User: The target is a HigA family addiction module antidote protein from Pseudomonadota.

Target sequence: MDTHLHHPHPGAILREDVLPALGLTVTEAAAQLDVTRATLSRVLNGRAAVSPEMALRIEAWLGRDRGGDAGLWLRMQANFDRHAAELRLRDHPLRVMRAPEAVPA

Starting binder: DDDELWREFDEFRKKARRLRRSGPSGAAAEELRQQLSEFRKGFKNDPDFLKIFNLIAYAVLAAFDQ

Here is the predicted structure of the unmutated complex.
């Protein structure tokens, strides 16, 4: 299993849970979100991030009361990106120096 | 652990999809409601995720009301 299973790409939530629950095809959902099918498909397949604009479209689409909080979708994307980066960097550790202590005013 | 809670929820989502494909039943719906209640308790300190969780929970259970 891929190491991304613990923090799913938000597109996977849309593809596997939201669209089937709403009874929508990708084409229908893209029309409702006012994006091209290709644009939505890239997000659903984890090939594109949920951008701030897409998060706002999802918020308008679902409503904040039905899980459409744009901040929520952006947070899921950030968690996915952080864990993916940790995996990429495991074999290539960063050489970042520790920041110095703050200078007294 | 946050990773463990997310992993368990991911497995639950897979289980719910399987049960939906095999045919909804009242017993399956009740089992899923109990499991959703436990996840809600686990995510209680994550109010943003609770909103998407409620959407998923509604969607999962609505499929069993047909």
């Amino acid at each position: 299993m891929d190491t991304h299973l613990h923090h799913p790409h938000p597109g996977a939530i849309l593809r596997e849970d939201v669209l089937p629950a709403l009874g929508l095809t990708v084409t229908e959902a893209a029309a409702q979100l006012d994006v091209t099918r290709a644009t939505l498909s890239r997000v659903l397949n984890g090939r594109a991030a949920v951008s701030p604009e897409m998060a706002l479209r999802i918020e308008a689409w679902l409503g904040r009361d039905r899980g459409g909080d744009a901040g929520l979708w952006l947070r899921m994307q950030a968690n996915f990106d952080r864990h993916a980066a940790e995996l990429r960097l495991r074999d290539h550790p960063l050489r970042v120096m520790r920041a110095p202590e703050a200078v007294p005013a | 652990d946050d990773d463990e809670l997310w992993r368990e929820f991911d497995e639950f989502r897979k289980k719910a999809r399987r049960l939906r494909r095999s045919g909804p039943s009242g017993a399956a719906a009740e089992e899923l409601r109990q499991q959703l209640s436990e996840f809600r308790k686990g995510f209680k300190n994550d109010p943003d995720f609770l909103k998407i969780f409620n959407l998923i929970a509604y969607a999962v259970l609505a499929a069993f009301d047909q």

Advisor: All structures and binding effects here are computed, and none has been tested by experiment.

User: The first candidate makes the edit Ile52Leu in the binder's third helix. What happens?

Advisor: Ile52 has no dependable contacts, since the starting binder cannot be placed reliably. The edit is predicted to strengthen binding, and this becomes the parent, the design later edits build on. Leu52 settles against target Gly67, Leu72, Trp73 and Met76. Moving the branch away from the backbone probably suits this hydrophobic patch, and leucine also favors helices.

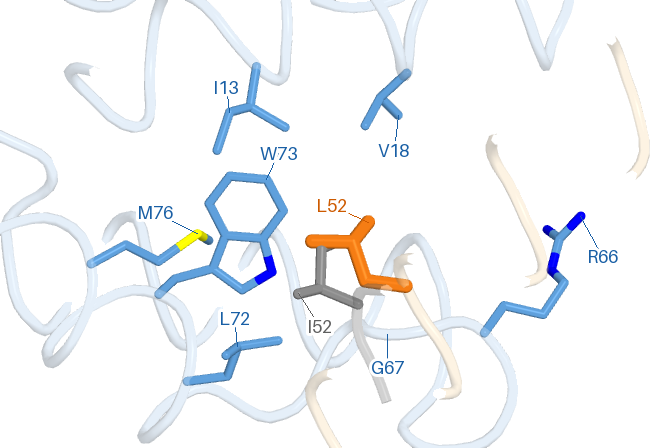
Ile52Leu near target Leu72, Trp73 and Met76, with the old side chain gray, the new one orange and target residues blue. Dashes in these pictures mark polar contacts in a single prediction; the description keeps to bonds found in a majority of the models.

User: What about Asp3Glu with Lys51Arg?

Advisor: Asp3 hydrogen-bonds to target His7 and His83, while Lys51 lies against target Asp65 and Arg66. Predicted binding is essentially unchanged, so the parent stays. Glu3 retains only His7 and Arg51 only Asp65. Both edits preserve charge, which may explain the indifference.

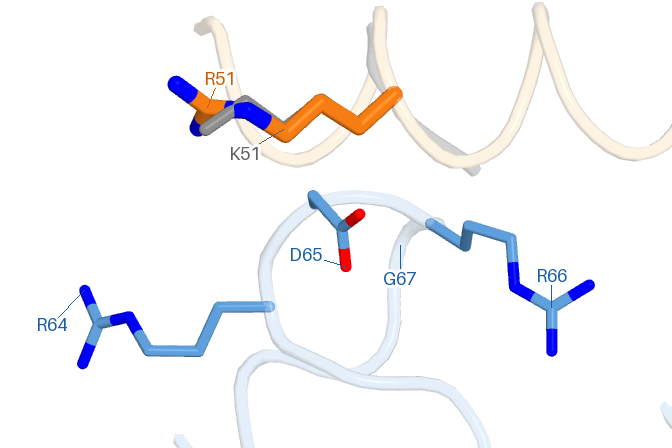
Lys51Arg beside target Asp65 and Arg66.

User: And Arg13His with Ile56Leu?

Advisor: Binder Arg13 rests on target Ile13 and forms salt bridges with Glu16 and Asp17; Ile56 also touches Asp17. The candidate underperforms in silico. His13 manages just a hydrogen bond to Asp17, Leu56 adds target Val18, and Leu52 loses Met76. Short, mostly neutral histidine is probably a poor partner for these acids.

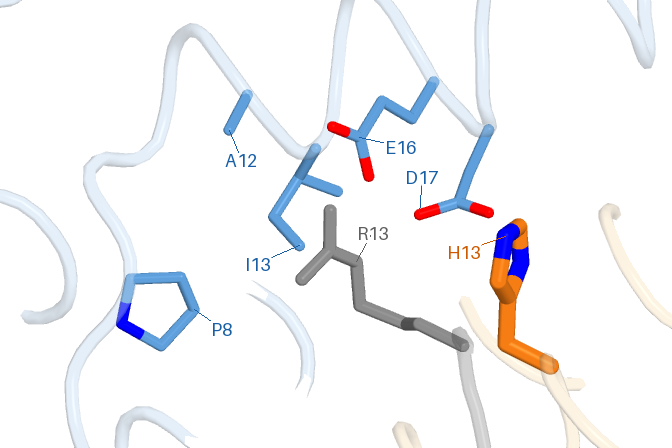
Arg13His near target Ile13, Glu16 and Asp17.

User: How does Arg20Met with Leu55Ala fare?

Advisor: Arg20 grazes target Glu16 and Asp17, and Leu55 brushes target Val18, Ala21, Leu22, Leu62 and Arg66. The modelled interaction gets much weaker, and no reliable placement remains. Losing either charge near the acids or hydrophobic bulk could be responsible.

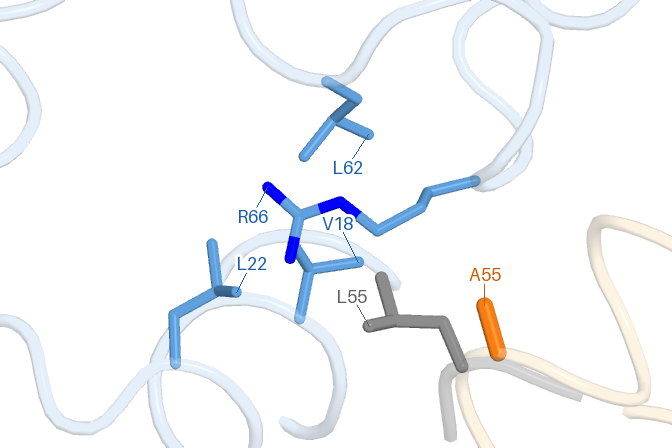
Leu55Ala, overlaid on the parent's pose, near target Val18, Leu22 and Leu62.

User: What do Asp10Glu and Leu52Gln do?

Advisor: Asp10 skims target Thr3, Leu5, His6 and Pro8, while Leu52 occupies the patch around target Trp73. The pair is predicted to diminish binding sharply. The binder's position again becomes uncertain, plausibly because a polar amide is costly to bury there, though Glu10 may contribute.

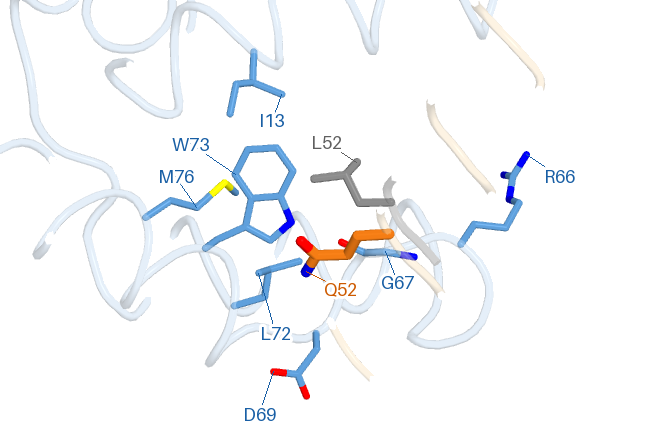
Leu52Gln, overlaid on the parent's pose, near target Leu72, Trp73 and Met76.

User: What about Asp10Asn with Asp48Ala?

Advisor: Asp10 has those same faint contacts, and Asp48 sits against target Leu72 and the similarly charged Asp69. This candidate outperforms in silico and becomes the parent. Ala48 keeps both neighbors without the repulsion. Asn10 hydrogen-bonds to the target His6 backbone and, along with binder Trp6, meets Pro8, although Lys51 leaves Arg66. Either edit could supply the gain.

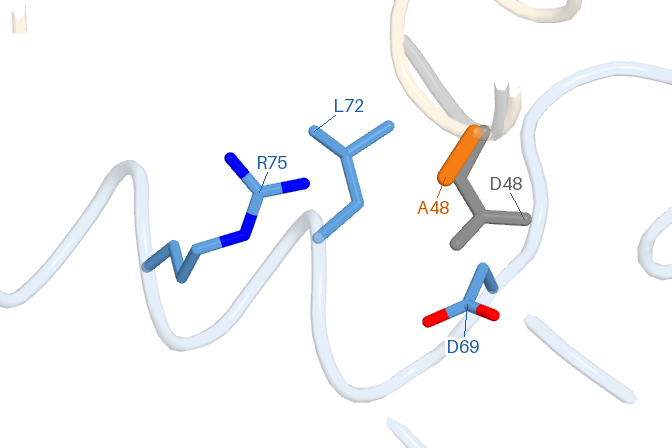
Asp48Ala beside target Asp69 and Leu72.

User: And Leu52Phe with Leu55Met?

Advisor: Leu52 contacts target Leu72, Trp73 and Met76; Leu55 contacts target Val18 and Leu62. The modelled interaction gets weaker. Phe52 gains Ile13 and Gly67 but loses Met76, Met55 trades Leu62 for Arg66, and Ile56 reaches Val18. Binder Arg17 loses its salt bridge to target Asp17, suggesting that the new side chains shift the fit.

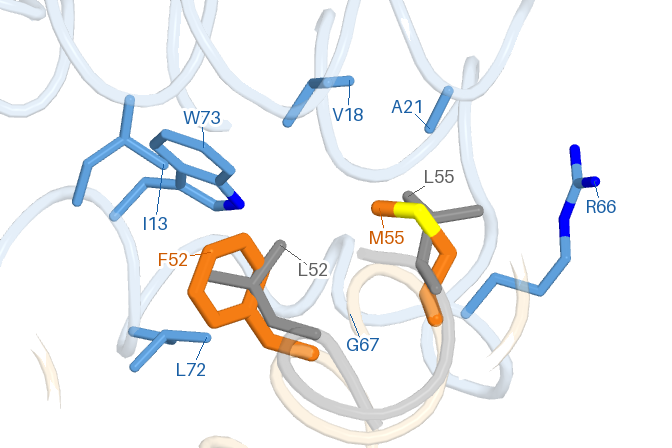
Leu52Phe and Leu55Met near target Val18, Arg66, Leu72 and Trp73.

User: Now Lys51Asn with Ile56Leu?

Advisor: Lys51 touches target Asp65, and Ile56 touches target Asp17. The edits are predicted to boost binding, and both are carried forward. Asn51 adds a hydrogen bond to the target Arg64 backbone, Leu56 adds Val18, and Leu52 regains Gly67, though Asn10 leaves Pro8. The short amide seems suited to this target loop. Leu56's success here also points to His13 as the earlier liability.

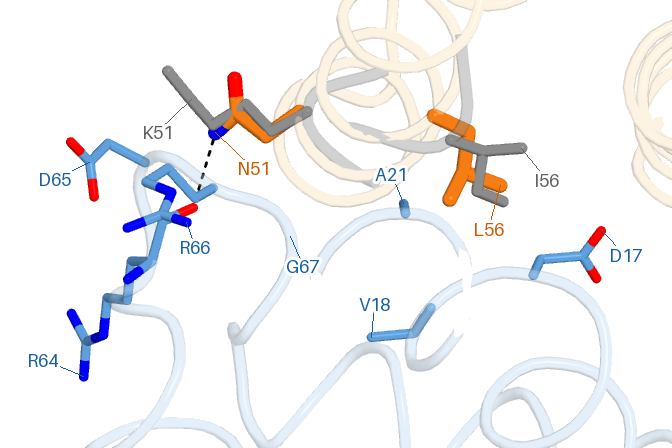
Lys51Asn and Ile56Leu near target Asp17, Val18, Arg64 and Asp65.

User: What follows from Arg20His with Leu55Glu?

Advisor: Binder Arg20 leans on target Pro20, and Leu55 on target Arg66. The candidate badly underperforms in silico. His20 finds no lasting partner, while Glu55 makes a salt bridge with Arg66. That bridge may not repay the cost of putting charge near target Val18 and Leu22, though losing Arg20 could matter too.

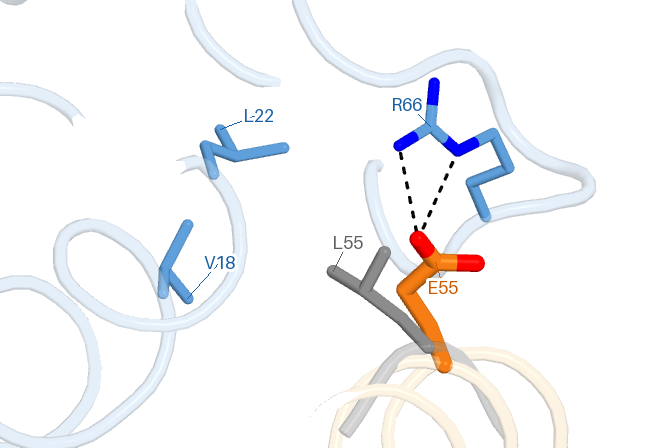
Leu55Glu near target Val18, Leu22 and Arg66.

User: What about Ala28Leu with Leu55Phe?

Advisor: Ala28, in the second helix, has no regular target contact, and Leu55 rests on target Arg66. The modelled interaction gets stronger, making this the parent. Phe55 spans target Ala21, Leu22 and Arg66, while Leu28 stays out of contact. The ring's broader hydrophobic coverage is the likelier cause.

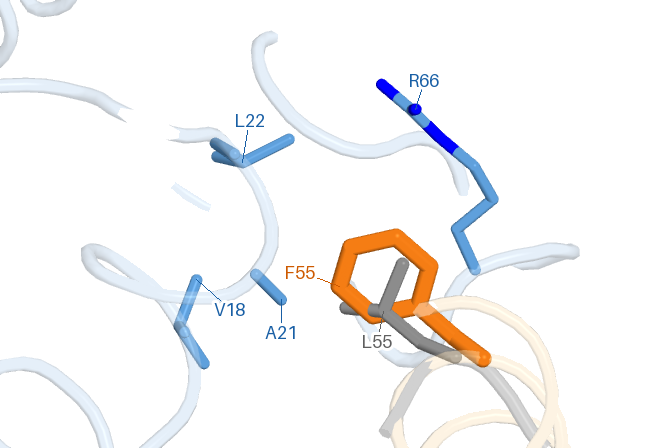
Leu55Phe near target Ala21, Leu22 and Arg66.

User: And Asp2Glu with Trp6Gln?

Advisor: Asp2 just brushes target His7. Binder Trp6 hydrogen-bonds to His7 and lies across it and target Pro8, Ile13 and Met76. The pair is predicted to weaken binding. Gln6 retains only His7, and Glu2 grazes target Asn79. Losing the broad indole surface may cost something in this parent.

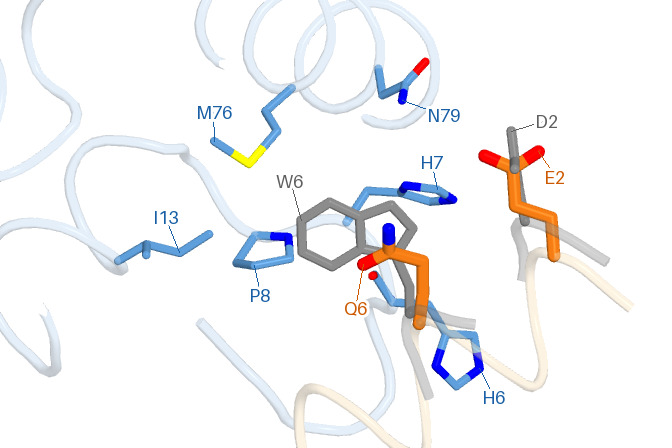
Trp6Gln and Asp2Glu near target His7, Pro8, Ile13, Met76 and Asn79.

User: How do Pro47Lys and Phe49Glu fare?

Advisor: Pro47 has no consistent target partner, while Phe49 sits on target Leu72. This candidate underperforms in silico. Lys47 finds no partner either. Glu49 still touches Leu72 and pairs with target Arg75, but binder Asp46 loses its own bridge to Arg75, and Trp6 leaves Pro8. The new acid seems merely to replace an existing bridge while sacrificing hydrophobic surface.

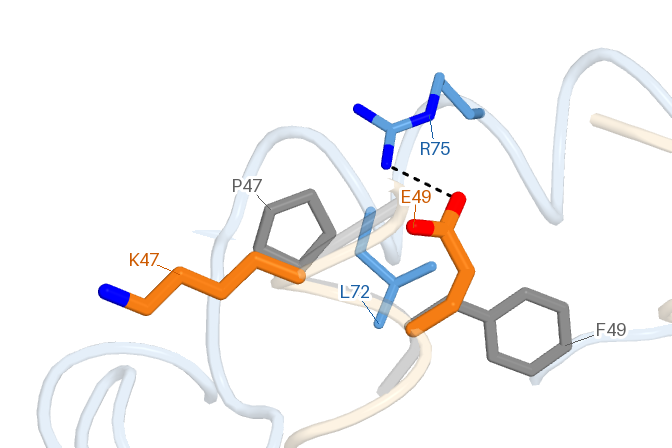
Phe49Glu and Pro47Lys, with target Leu72 and Arg75.

User: What about Ala48Glu, Asn51Lys and Phe55Leu together?

Advisor: Ala48 touches target Asp69 and Leu72, Asn51 engages the Arg64 backbone and Asp65, and Phe55 covers Ala21, Leu22 and Arg66. The modelled interaction gets far weaker. Glu48 only skims target Arg75, Lys51 pairs with Asp69, and Leu55 moves onto Gly67, Leu72 and Trp73, while Leu52 loses Gly67. The helix appears to slide, perhaps partly because Asp69 repels Glu48.

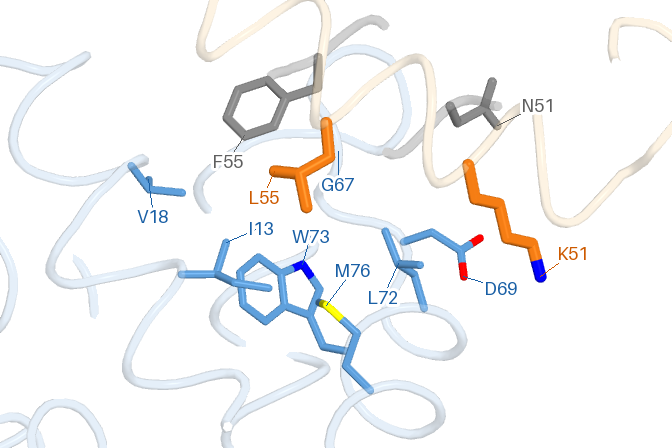
Phe55Leu and Asn51Lys near target Asp69, Leu72 and Trp73, with the parent overlaid on the new pose.

User: And Asp46Glu with Phe55Leu?

Advisor: Asp46, in a binder loop, forms a salt bridge with target Arg75, and Phe55 covers the patch just described. The edits are predicted to weaken binding greatly. Glu46 keeps the bridge, but Leu55 holds only target Arg66. Losing Ala21 and Leu22 is the more evident explanation.

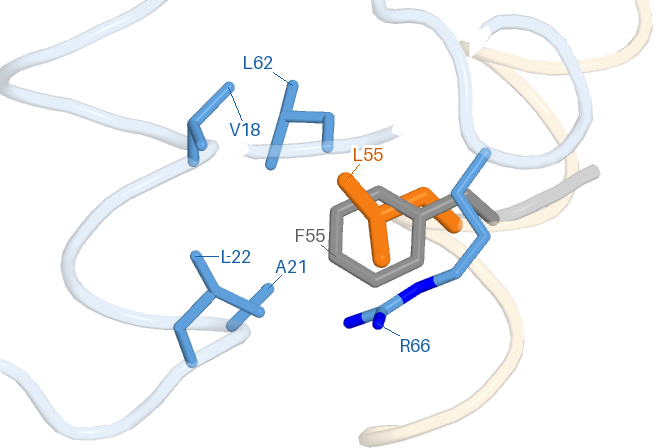
Phe55Leu near target Ala21, Leu22 and Arg66.

User: What do Asp3Pro and Phe55Trp do?

Advisor: Asp3 hydrogen-bonds to target His7, while Phe55 lies on target Ala21, Leu22 and Arg66. The pair is predicted to diminish binding. Trp55 adds Val18 and Leu62, yet Pro3 only grazes target His6, and binder Asn10 and Arg17 lose their bonds to His6 and Asp17. Either proline or the bulkier ring may displace the first helix.

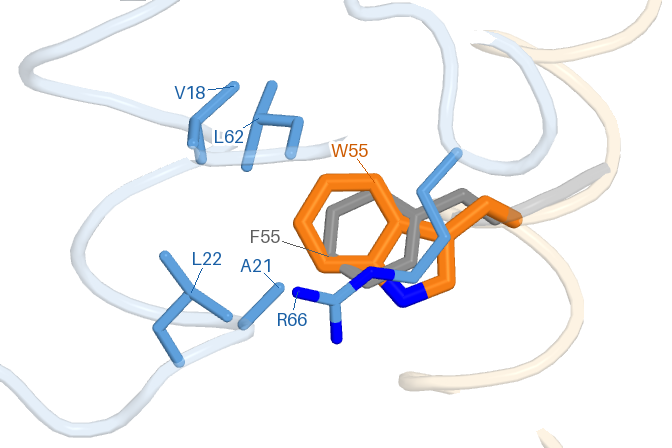
Phe55Trp near target Val18, Ala21, Leu22, Leu62 and Arg66.

User: How about Asp2Glu, Leu19Val and Ala48Ser?

Advisor: Asp2 lightly touches target His7, Leu19 has no persistent contact, and Ala48 sits on target Asp69 and Leu72. The candidate outperforms in silico and becomes the parent. Ser48 keeps both neighbors and hydrogen-bonds to Asp69. The longer Glu2 rests on His7 and hydrogen-bonds to target Asn79, while Val19 remains out of contact. Both new bonds could help.

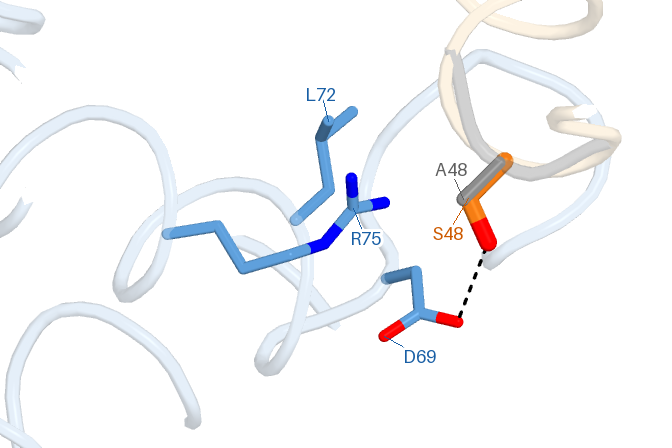
Ala48Ser beside target Asp69 and Leu72.

User: Now Asp3Glu, Ser48Ala and Ala59Lys?

Advisor: Asp3 bonds to target His7, Ser48 bonds to Asp69 and touches Leu72, and Ala59 meets Ala21. The modelled interaction gets weaker. Glu3 and Lys59 keep their partners, but Ala48 loses the hydrogen bond and Leu72. That supports a role for the hydroxyl without isolating it.

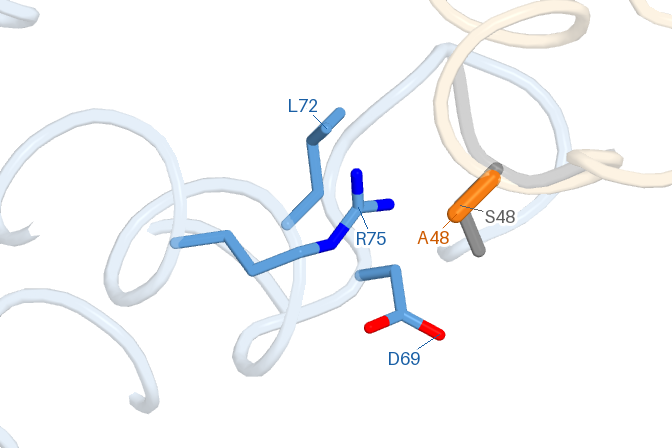
Ser48Ala near target Asp69 and Leu72.

User: What about Asp3Glu with Trp6Gln?

Advisor: Asp3 bonds to target His7, and Trp6 covers His7, Pro8, Ile13 and Met76. Predicted binding holds about level, and the parent stays. Gln6 keeps His7 and Pro8, while Glu3 both bonds to and rests on His7. Binder Glu2 pairs with target Arg75, and binder Phe9 and Arg13 reach target Ile13. These gains may compensate, so tryptophan's value seems to depend on context.

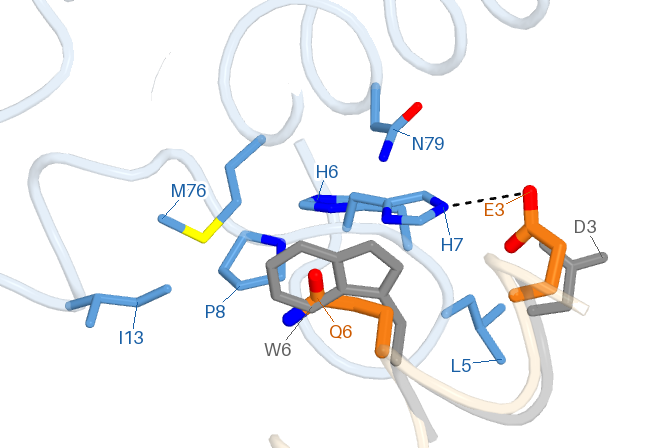
Trp6Gln and Asp3Glu near target His7, Pro8, Ile13 and Met76.

User: And Asp3Glu with Ser22Asp?

Advisor: Asp3 bonds to target His7, while binder Ser22 has no stable contact. The candidate underperforms in silico. Asp22 contacts nothing consistently, and Glu3 only brushes target His6. Glu3 keeps the His7 bond in other candidates, so the contacts leave the cause unclear.

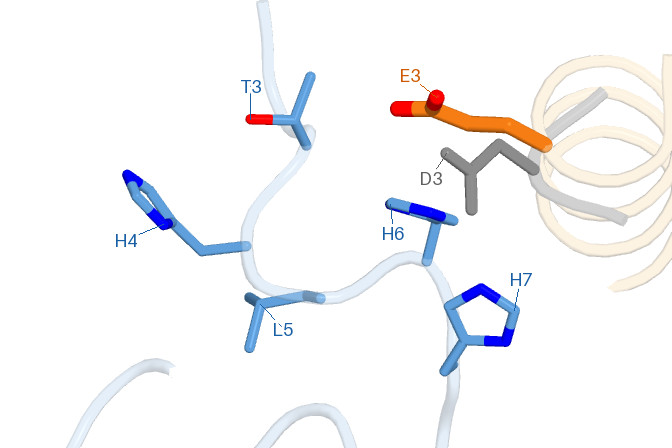
Asp3Glu near target His6 and His7.

User: Which design is best overall?

Advisor: The parent made by Asp2Glu, Leu19Val and Ala48Ser, which also inherits Asn10, Leu28, Asn51, Leu52, Phe55 and Leu56. It far outperforms the start in silico and has a confidently predicted interface.

Final binder: DEDELWREFNEFRKKARRVRRSGPSGALAEELRQQLSEFRKGFKNDPSFLNLFNFLAYAVLAAFDQ

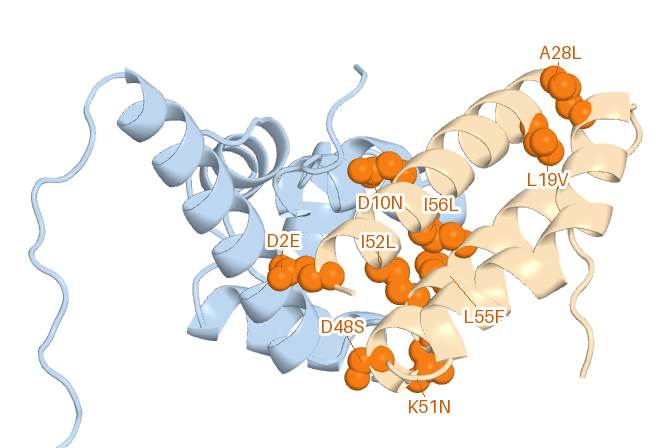
The final complex, with the target pale blue, the binder pale orange and side chains that differ from the start as orange spheres.

User: What does this target want from a binder?

Advisor: The predictions favor a hydrophobic face on the third helix: Leu52 against target Leu72 and Trp73, Phe55 over Ala21 and Leu22, Leu56 on Val18 and Phe49 on Leu72. Only Leu52 is tested alone. Around that face they favor compact polar residues, with Ser48 bonding to target Asp69, Asn51 to the Arg64 backbone and Asp46 to Arg75.

On the first helix, they favor Arg13 and Arg17 opposite target Glu16 and Asp17, and Glu2, Asp3 and Asn10 bonding to target Asn79, His7 and the His6 backbone. Trp6 offers broad coverage but is sometimes replaceable.

They argue against an acid at binder position 48, polar side chains at 49, 52 or 55, shrinking Phe55, and giving up Arg13 or Arg20. Larger rings at 52 or 55 also appear in weaker predicted binders, so extra contacts seem useful only when the rest of the interface stays in place.